Q: What is the target?

A: It is ribosomal protein S16, a small-subunit protein, here from a eukaryote. The binder is a nanobody.

Q: Here are the starting sequences.

Target: MVVRLRLQRFGRKALPFYRIVAANARTPRDGKCLEYLGNYNPVPHKITGEKEVQLNADRIRYWLAVGAQPSDRVAWLLAKAGIMPSRPSMLKTRKPKKEAED

Nanobody: EVQLVESGGGLVQPGGSLRLSCAASGRTSSINYMGWYRQAPGKGRELVAGILSWNGSTGYADSVKGRFTISRDNAKNTLYLQMNSLRPEDTAVYYCAFRDLRGWYSGGDAKQYWGQGTLVTVSS

A model of the two together, with the target as the first chain:
Amino acid sequence: MVVRLRLQRFGRKALPFYRIVAANARTPRDGKCLEYLGNYNPVPHKITGEKEVQLNADRIRYWLAVGAQPSDRVAWLLAKAGIMPSRPSMLKTRKPKKEAED
Amino acid sequence: EVQLVESGGGLVQPGGSLRLSCAASGRTSSINYMGWYRQAPGKGRELVAGILSWNGSTGYADSVKGRFTISRDNAKNTLYLQMNSLRPEDTAVYYCAFRDLRGWYSGGDAKQYWGQGTLVTVSS
Repeated sequence: MVVRLRLQRFGRKALPFYRIVAANARTPRDGKCLEYLGNYNPVPHKITGEKEVQLNADRIRYWLAVGAQPSDRVAWLLAKAGIMPSRPSMLKTRKPKKEAED
Repeated sequence: EVQLVESGGGLVQPGGSLRLSCAASGRTSSINYMGWYRQAPGKGRELVAGILSWNGSTGYADSVKGRFTISRDNAKNTLYLQMNSLRPEDTAVYYCAFRDLRGWYSGGDAKQYWGQGTLVTVSS
């Protein structure tokens, strides 16, 4: 069984709300998710323009430890939160010239 | 390329213990996940336990929690599974799997390496 960490879209068309879930990759839309892991609002509707992100880091680390495969978007969120390593540079850090490596 | 070789399987009575080993060779520096899976006759392959290389976090299937312990020896590039209080339901072929960091970000299992499997039979 392959477990994936992916976003589920909820809410209305104009107000999307995403949940981060662990789910069986072979169980498509009819498959129930295995666990709710957090939420993500990509649109800053708040007064301050902040995006809401809540992550259950302990449960996410567990699912990663049992081999769950995050989608690229989930992996990005987890790396930004420091829960997993940053994406291996596909070319982003081709030279660390920000530290004057000339 | 990573090559994985499992060992330590065998026949054991209920309540007994076994220690599985998975020796890794080749280019292991990019590996960030190591795990044990098992497949019983007529069933699909299921996760048993896993460990993350960057922080050492472990995870266990509910069916083995408290009885099995995953560990690793980085100096020997070896992954272990200590199996205690074995039950007939634990009978399966056990596989180790290593995942390359790129396999995480590609959204697939393209860079997951598997061993050949080692048979564990728990029978009275």

Where is the site?

A: The nanobody covers the target's helix end at L64–V66, the G67–P70 loop after it, A75 and the I83–P88 loop. Numbering is sequential along each chain, without an antibody scheme. All structures and effects are computed from predictions, not measured. Each variant is compared with the template, the best design so far.

Q: What does S57K do in CDR2?

A: It is expected to hurt. S57 only grazes target R61 and A65, and the lysine variant has no reliable placement. A positive charge beside R61 may be repelled.

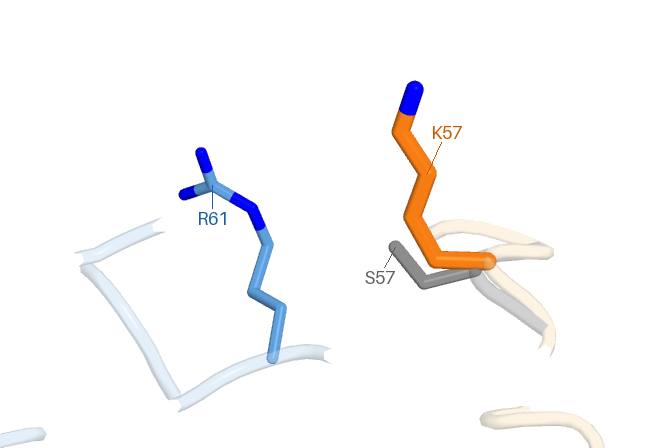
S57K on the template's pose near target R61, with the old side chain gray, the new one orange and the target blue. The close-ups each come from a single predicted structure, whose polar contacts are dashed; the text follows the consensus of the predictions, so the two can differ.

Q: And R99A, in CDR3?

A: Predicted affinity falls. R99 lies against target G67 and hydrogen-bonds to its backbone. Alanine cannot supply that side-chain bond, and the binding mode becomes uncertain.

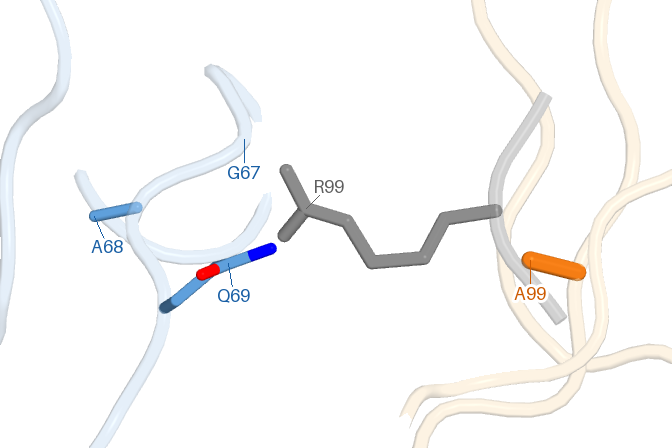
R99A beside target G67, A68 and Q69.

Q: What about Y33S+S57A?

A: The pair is computed to be unfavorable, with no dependable pose. Y33, in CDR1, covers target A65, V66 and G67, whereas S57 contributes little contact. Losing the ring is the likelier cause, but the mutations are not separated.

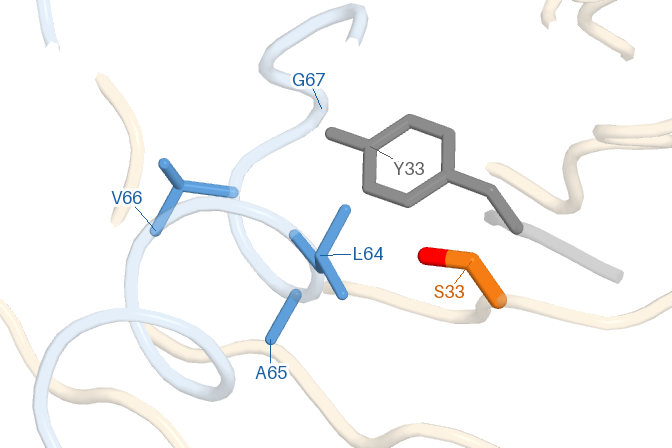
Y33S beside target L64–G67.

Q: How does R99T+G103Q fare?

A: It is a predicted loss, and the complex is poorly defined. In the template, R99 bonds to target G67 and the backbone of G103 bonds to target Q69. Shortening the arginine or stiffening CDR3 at the glycine could disturb this grip.

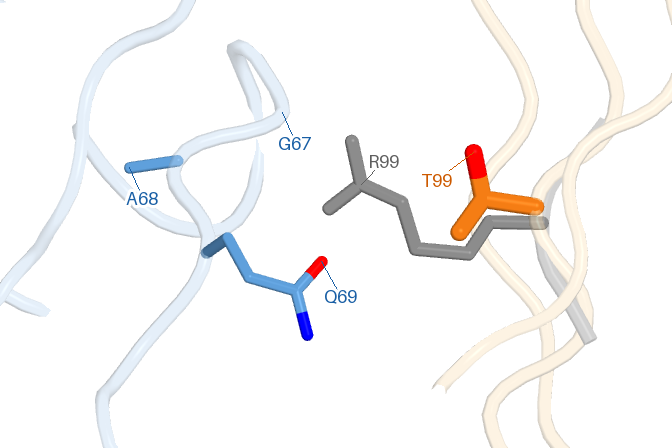
R99T on the template's pose, near target G67–Q69.

Q: What happens with Y105L?

A: This variant is expected to be a weaker binder. Y105, in CDR3, nestles among target A75, M84, R87 and P88 and hydrogen-bonds to the backbone of P85 and R87. Leucine lacks both the flat ring and the hydroxyl, which may be why no clear pose emerges.

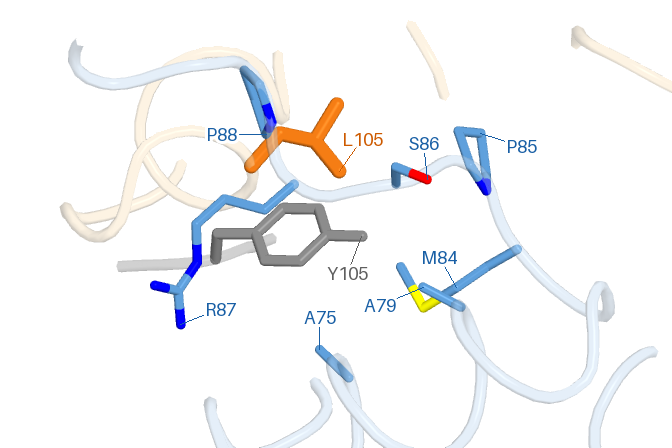
Y105L on the template's pose, near target A75, A79 and M84–P88.

Q: And Y33M?

A: Predicted affinity drops, and the nanobody's position is unresolved. Methionine is hydrophobic but flexible and has no hydroxyl, so it seems a poor substitute for tyrosine over target A65–G67.

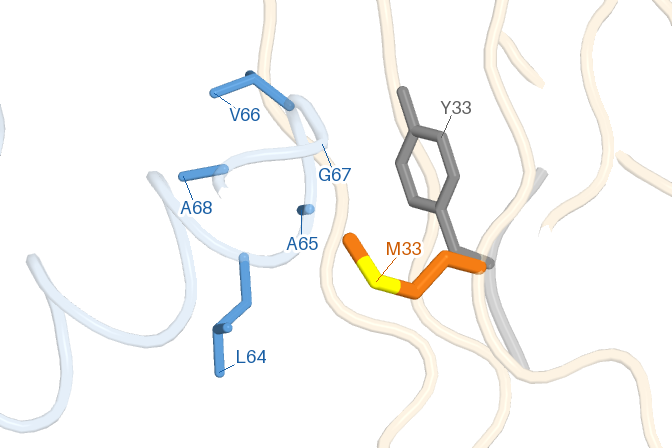
Y33M on the template's pose, near target L64–A68.

Q: What does R99T do alone?

A: It is computed to be unfavorable, again without a trustworthy pose. Like alanine, threonine is probably too short to reach the backbone of target G67. It suffices for a loss, so the effect of G103Q remains unknown.

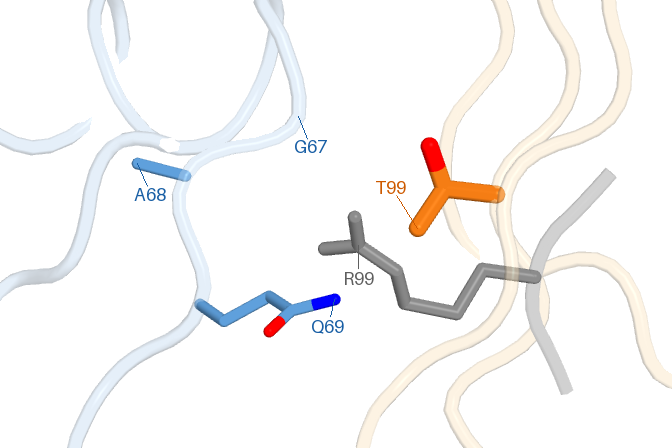
R99T beside target G67–Q69.

Q: How about G107Y in CDR3?

A: That is expected to hurt. G107 just brushes target D72, and the variant cannot be placed with confidence. The ring may crowd the interface, or the loop may need glycine's flexibility.

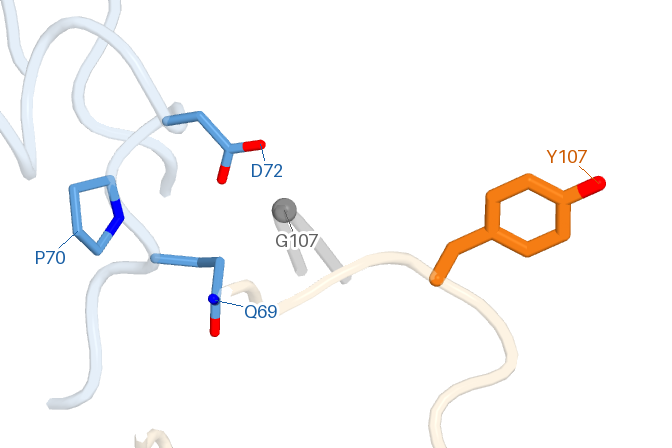
G107Y on the template's pose, near target Q69, P70 and D72.

Q: And G59F in CDR2?

A: It gives a predicted loss and an uncertain binding mode. G59 skims target Y62, A65 and V66, and there may be no room for a ring against that helix.

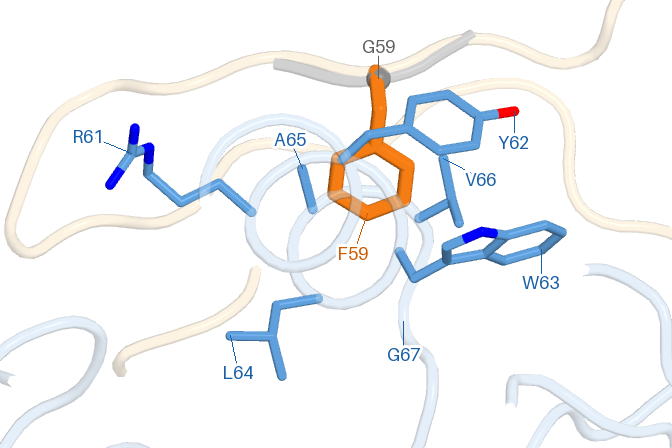
G59F on the template's pose, near target R61–G67.

Q: What about G50S, also in CDR2?

A: Predicted affinity falls, and no firm pose remains. G50 makes only faint contact with target A65. Even serine might be too large here, though the contacts do not establish this.

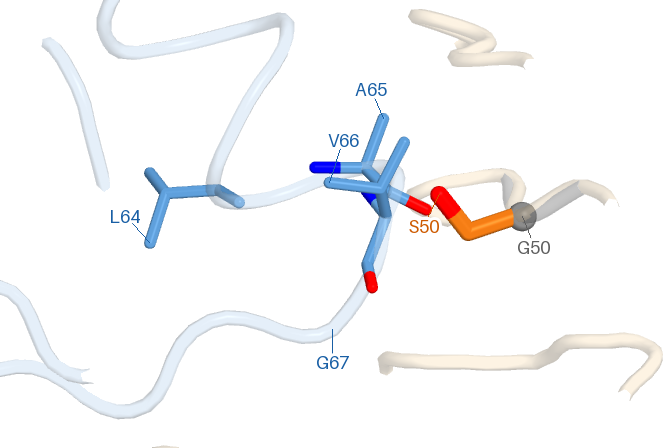
G50S on the template's pose, near target L64–G67.

Q: What comes of N55D+L101Y?

A: The pair brings a large predicted gain and becomes the template. N55, in CDR2, hardly engages target R61 and I83, but D55 forms a salt bridge with R61. In CDR3, Y101 rests against target P88 as leucine does. The charge pair is a plausible explanation, but neither mutation is isolated.

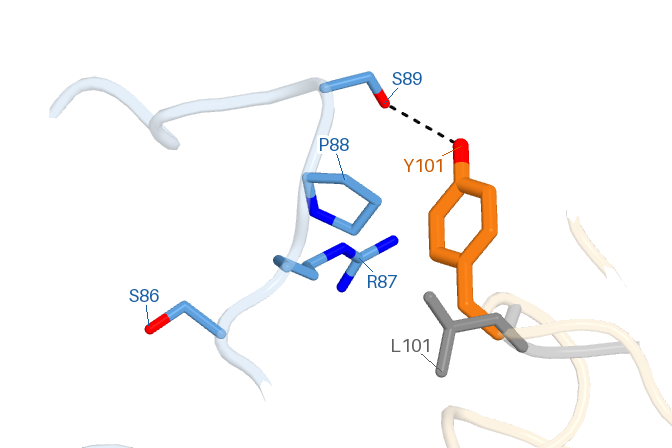
L101Y beside target S86–S89.

Q: What does T28Y do in CDR1?

A: Predicted affinity is about unchanged, so the template stays. T28 has no stable contact, whereas Y28 lies against target L91 and T93 and pairs backbone to backbone with L91. Binder G26 and S30 also bond to target T93 and S89.

However, the pose shifts: binder Y101 leaves target P88, G103 loses its bond to Q69, and W104 leaves L64. These gains and losses apparently cancel.

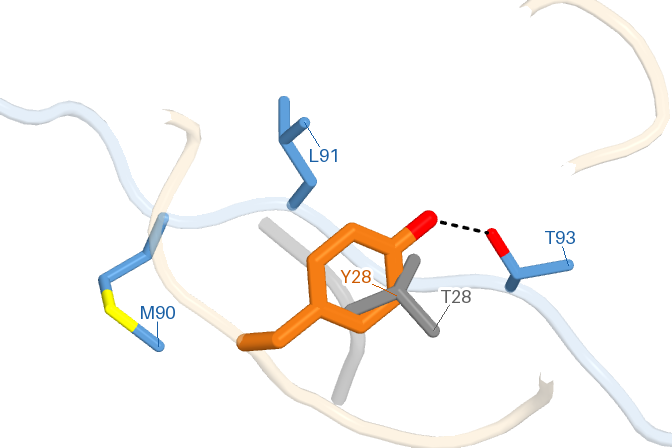
T28Y near target M90, L91 and T93, with the old binder laid onto the new pose.

Q: And W104L in CDR3?

A: It is expected to help and is carried forward. W104 contacts target L64, P70 and M84, and its backbone bonds to Q69. The smaller leucine sits against P70 and A75 instead.

Binder W54 now reaches target L64, R99 meets Q69, and Y101 moves from P88 to P70. Hydrogen bonds from binder Y33 to A65 and from G103 to Q69 disappear. Less bulk may let the neighbors settle more closely.

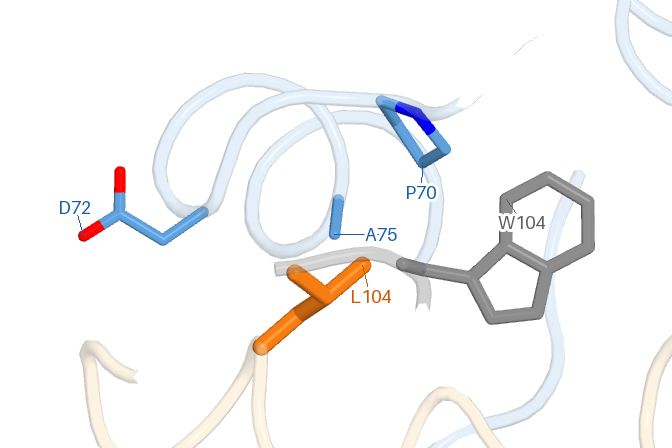
W104L near target P70, D72 and A75, with the old binder laid onto the new pose.

Q: How does T28Y fare on this template?

A: This variant is expected to be a stronger binder and becomes the template. Unlike threonine, Y28 contacts target L91 and T93, bonding to L91's backbone and now also to T93. Binder G26 and S30 pair with the backbones of target T93 and S89, much as adjacent strands do.

The only contact given up is binder Y105 against target A75. With L104 in place, CDR3 seems able to accommodate the CDR1 pairing, so a mutation's value can depend on its background.

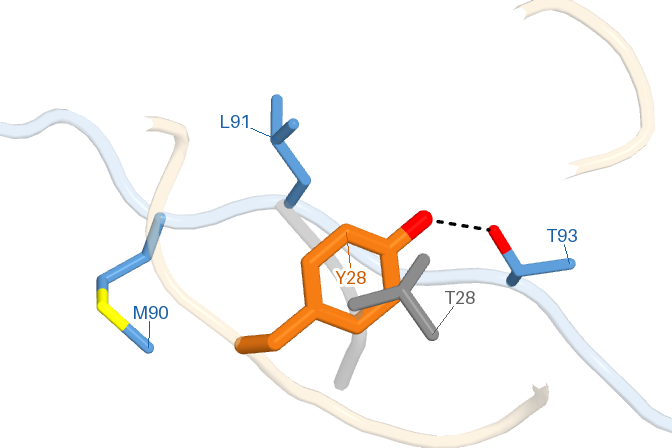
T28Y beside target M90, L91 and T93, with the old binder laid onto the new pose.

Q: What about Y33F?

A: It is computed to be unfavorable. In this template, Y33 hydrogen-bonds to the backbone of target A65 and G67. Phenylalanine still covers both residues but loses the bonds, suggesting that the hydroxyl matters. Binder G50 gains a backbone bond to A65, while G26 and Y28 lose their pairing with target T93 and L91.

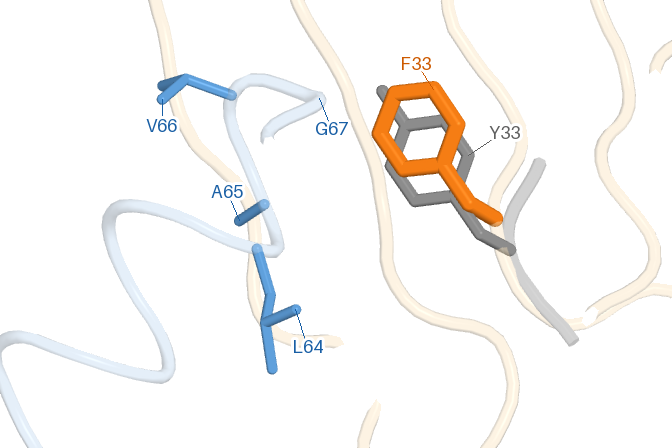
Y33F beside target L64–G67.

Q: And I51V in CDR2?

A: Predicted affinity falls. Either residue makes only marginal contact with target A65, so the effect is probably indirect. Binder L52 gains target R61 and Y105 regains A75, but the G26 and Y28 backbone bonds vanish, along with Y28's hold on L91.

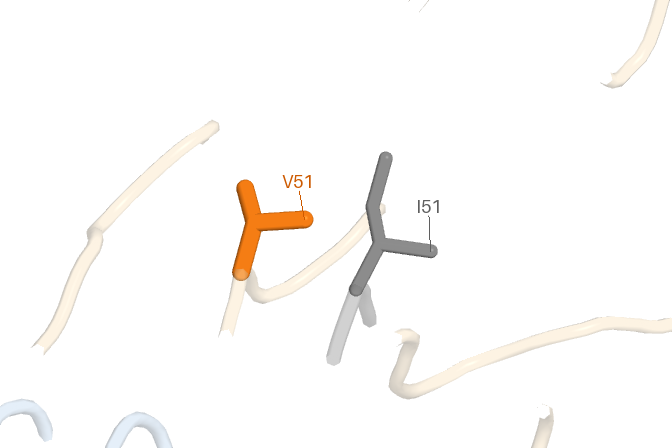
I51V, with no target residue close enough to draw.

Q: What does I31T do in CDR1?

A: It is computed to be roughly neutral and is not kept. I31 touches target P85 and P88, while threonine retains only P85. Binder Y105 trades target M84 for P85. A smaller branched side chain seems adequate here.

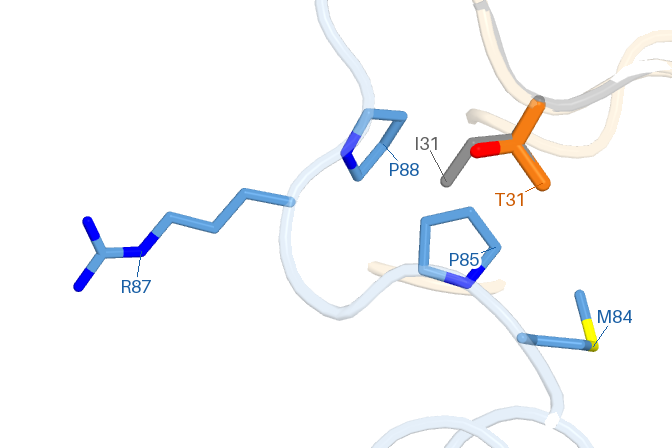
I31T beside target M84, P85, R87 and P88.

Q: How about S57V?

A: It is a predicted loss. Valine presses against target R61, which serine only grazes. Binder L52 also gains R61, and Y105 gains target A75 and A79. Yet G26 and Y28 come unpaired from target T93 and L91. As with lysine, a side chain larger than serine may sit poorly here.

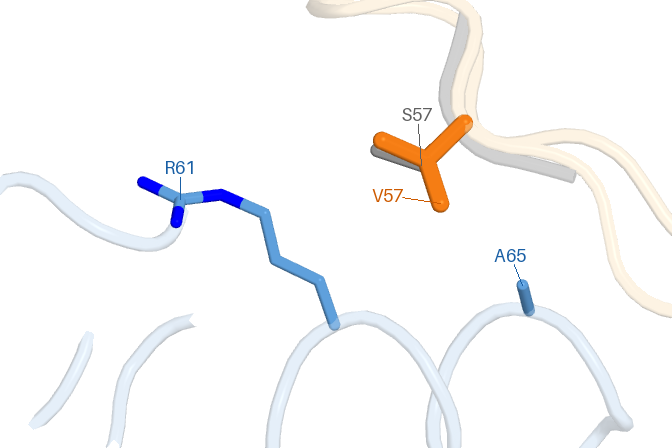
S57V beside target R61 and A65.

Q: And L52T in CDR2?

A: Predicted affinity holds about level, and the template stays. L52 contacts target L64 and A65, whereas threonine keeps only L64. Binder W54 loses L64 while Y28 picks up target K92, apparently an even trade.

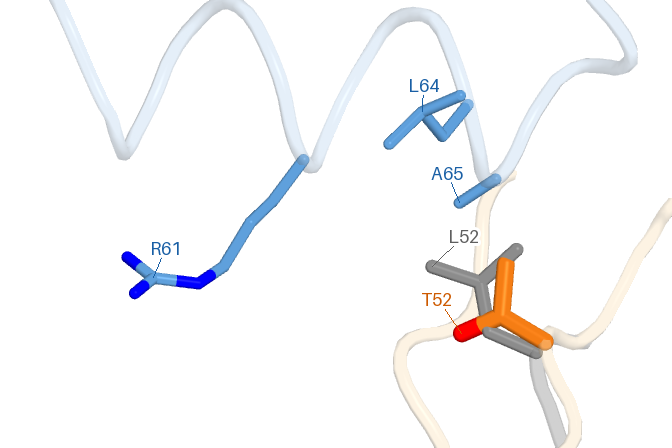
L52T beside target R61, L64 and A65.

Q: Which design is best overall?

A: It carries T28Y+N55D+L101Y+W104L. It is expected to be a much stronger binder than the starting nanobody, and its interface is predicted with confidence.

Final sequence: EVQLVESGGGLVQPGGSLRLSCAASGRYSSINYMGWYRQAPGKGRELVAGILSWDGSTGYADSVKGRFTISRDNAKNTLYLQMNSLRPEDTAVYYCAFRDYRGLYSGGDAKQYWGQGTLVTVSS

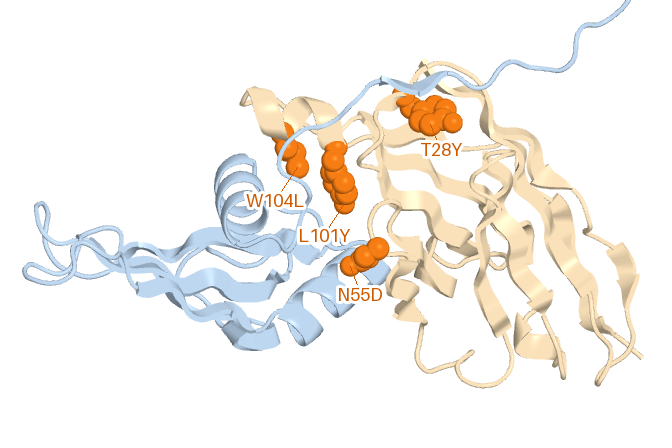
The final complex, with the target pale blue, the binder pale orange and the side chains that differ from the start as orange spheres.

Q: What does this target want from a binder?

A: The predictions favor hydrogen bonds to its exposed backbone, supported by hydrophobic contact. Binder Y33 and R99 serve target A65–G67, where a hydroxyl-bearing ring and a long hydrogen-bond donor fit. W54, which is never varied, and Y105 provide aromatic surfaces and bonds along target I83–P88.

They also favor D55 facing target R61 together with Y101 near P70 and M84, although the credit is shared. Leucine suits binder position 104 better than tryptophan, and with it Y28 appears to support CDR1's pairing along target S89–T93. Binder positions 31 and 52 each tolerate threonine.

The predictions argue against enlarging binder G50, S57, G59 or G107, shortening R99 or I51, and replacing the tyrosine at 33 or 105. New contacts elsewhere appear not to compensate when CDR1 loses its backbone pairing with target L91 and T93.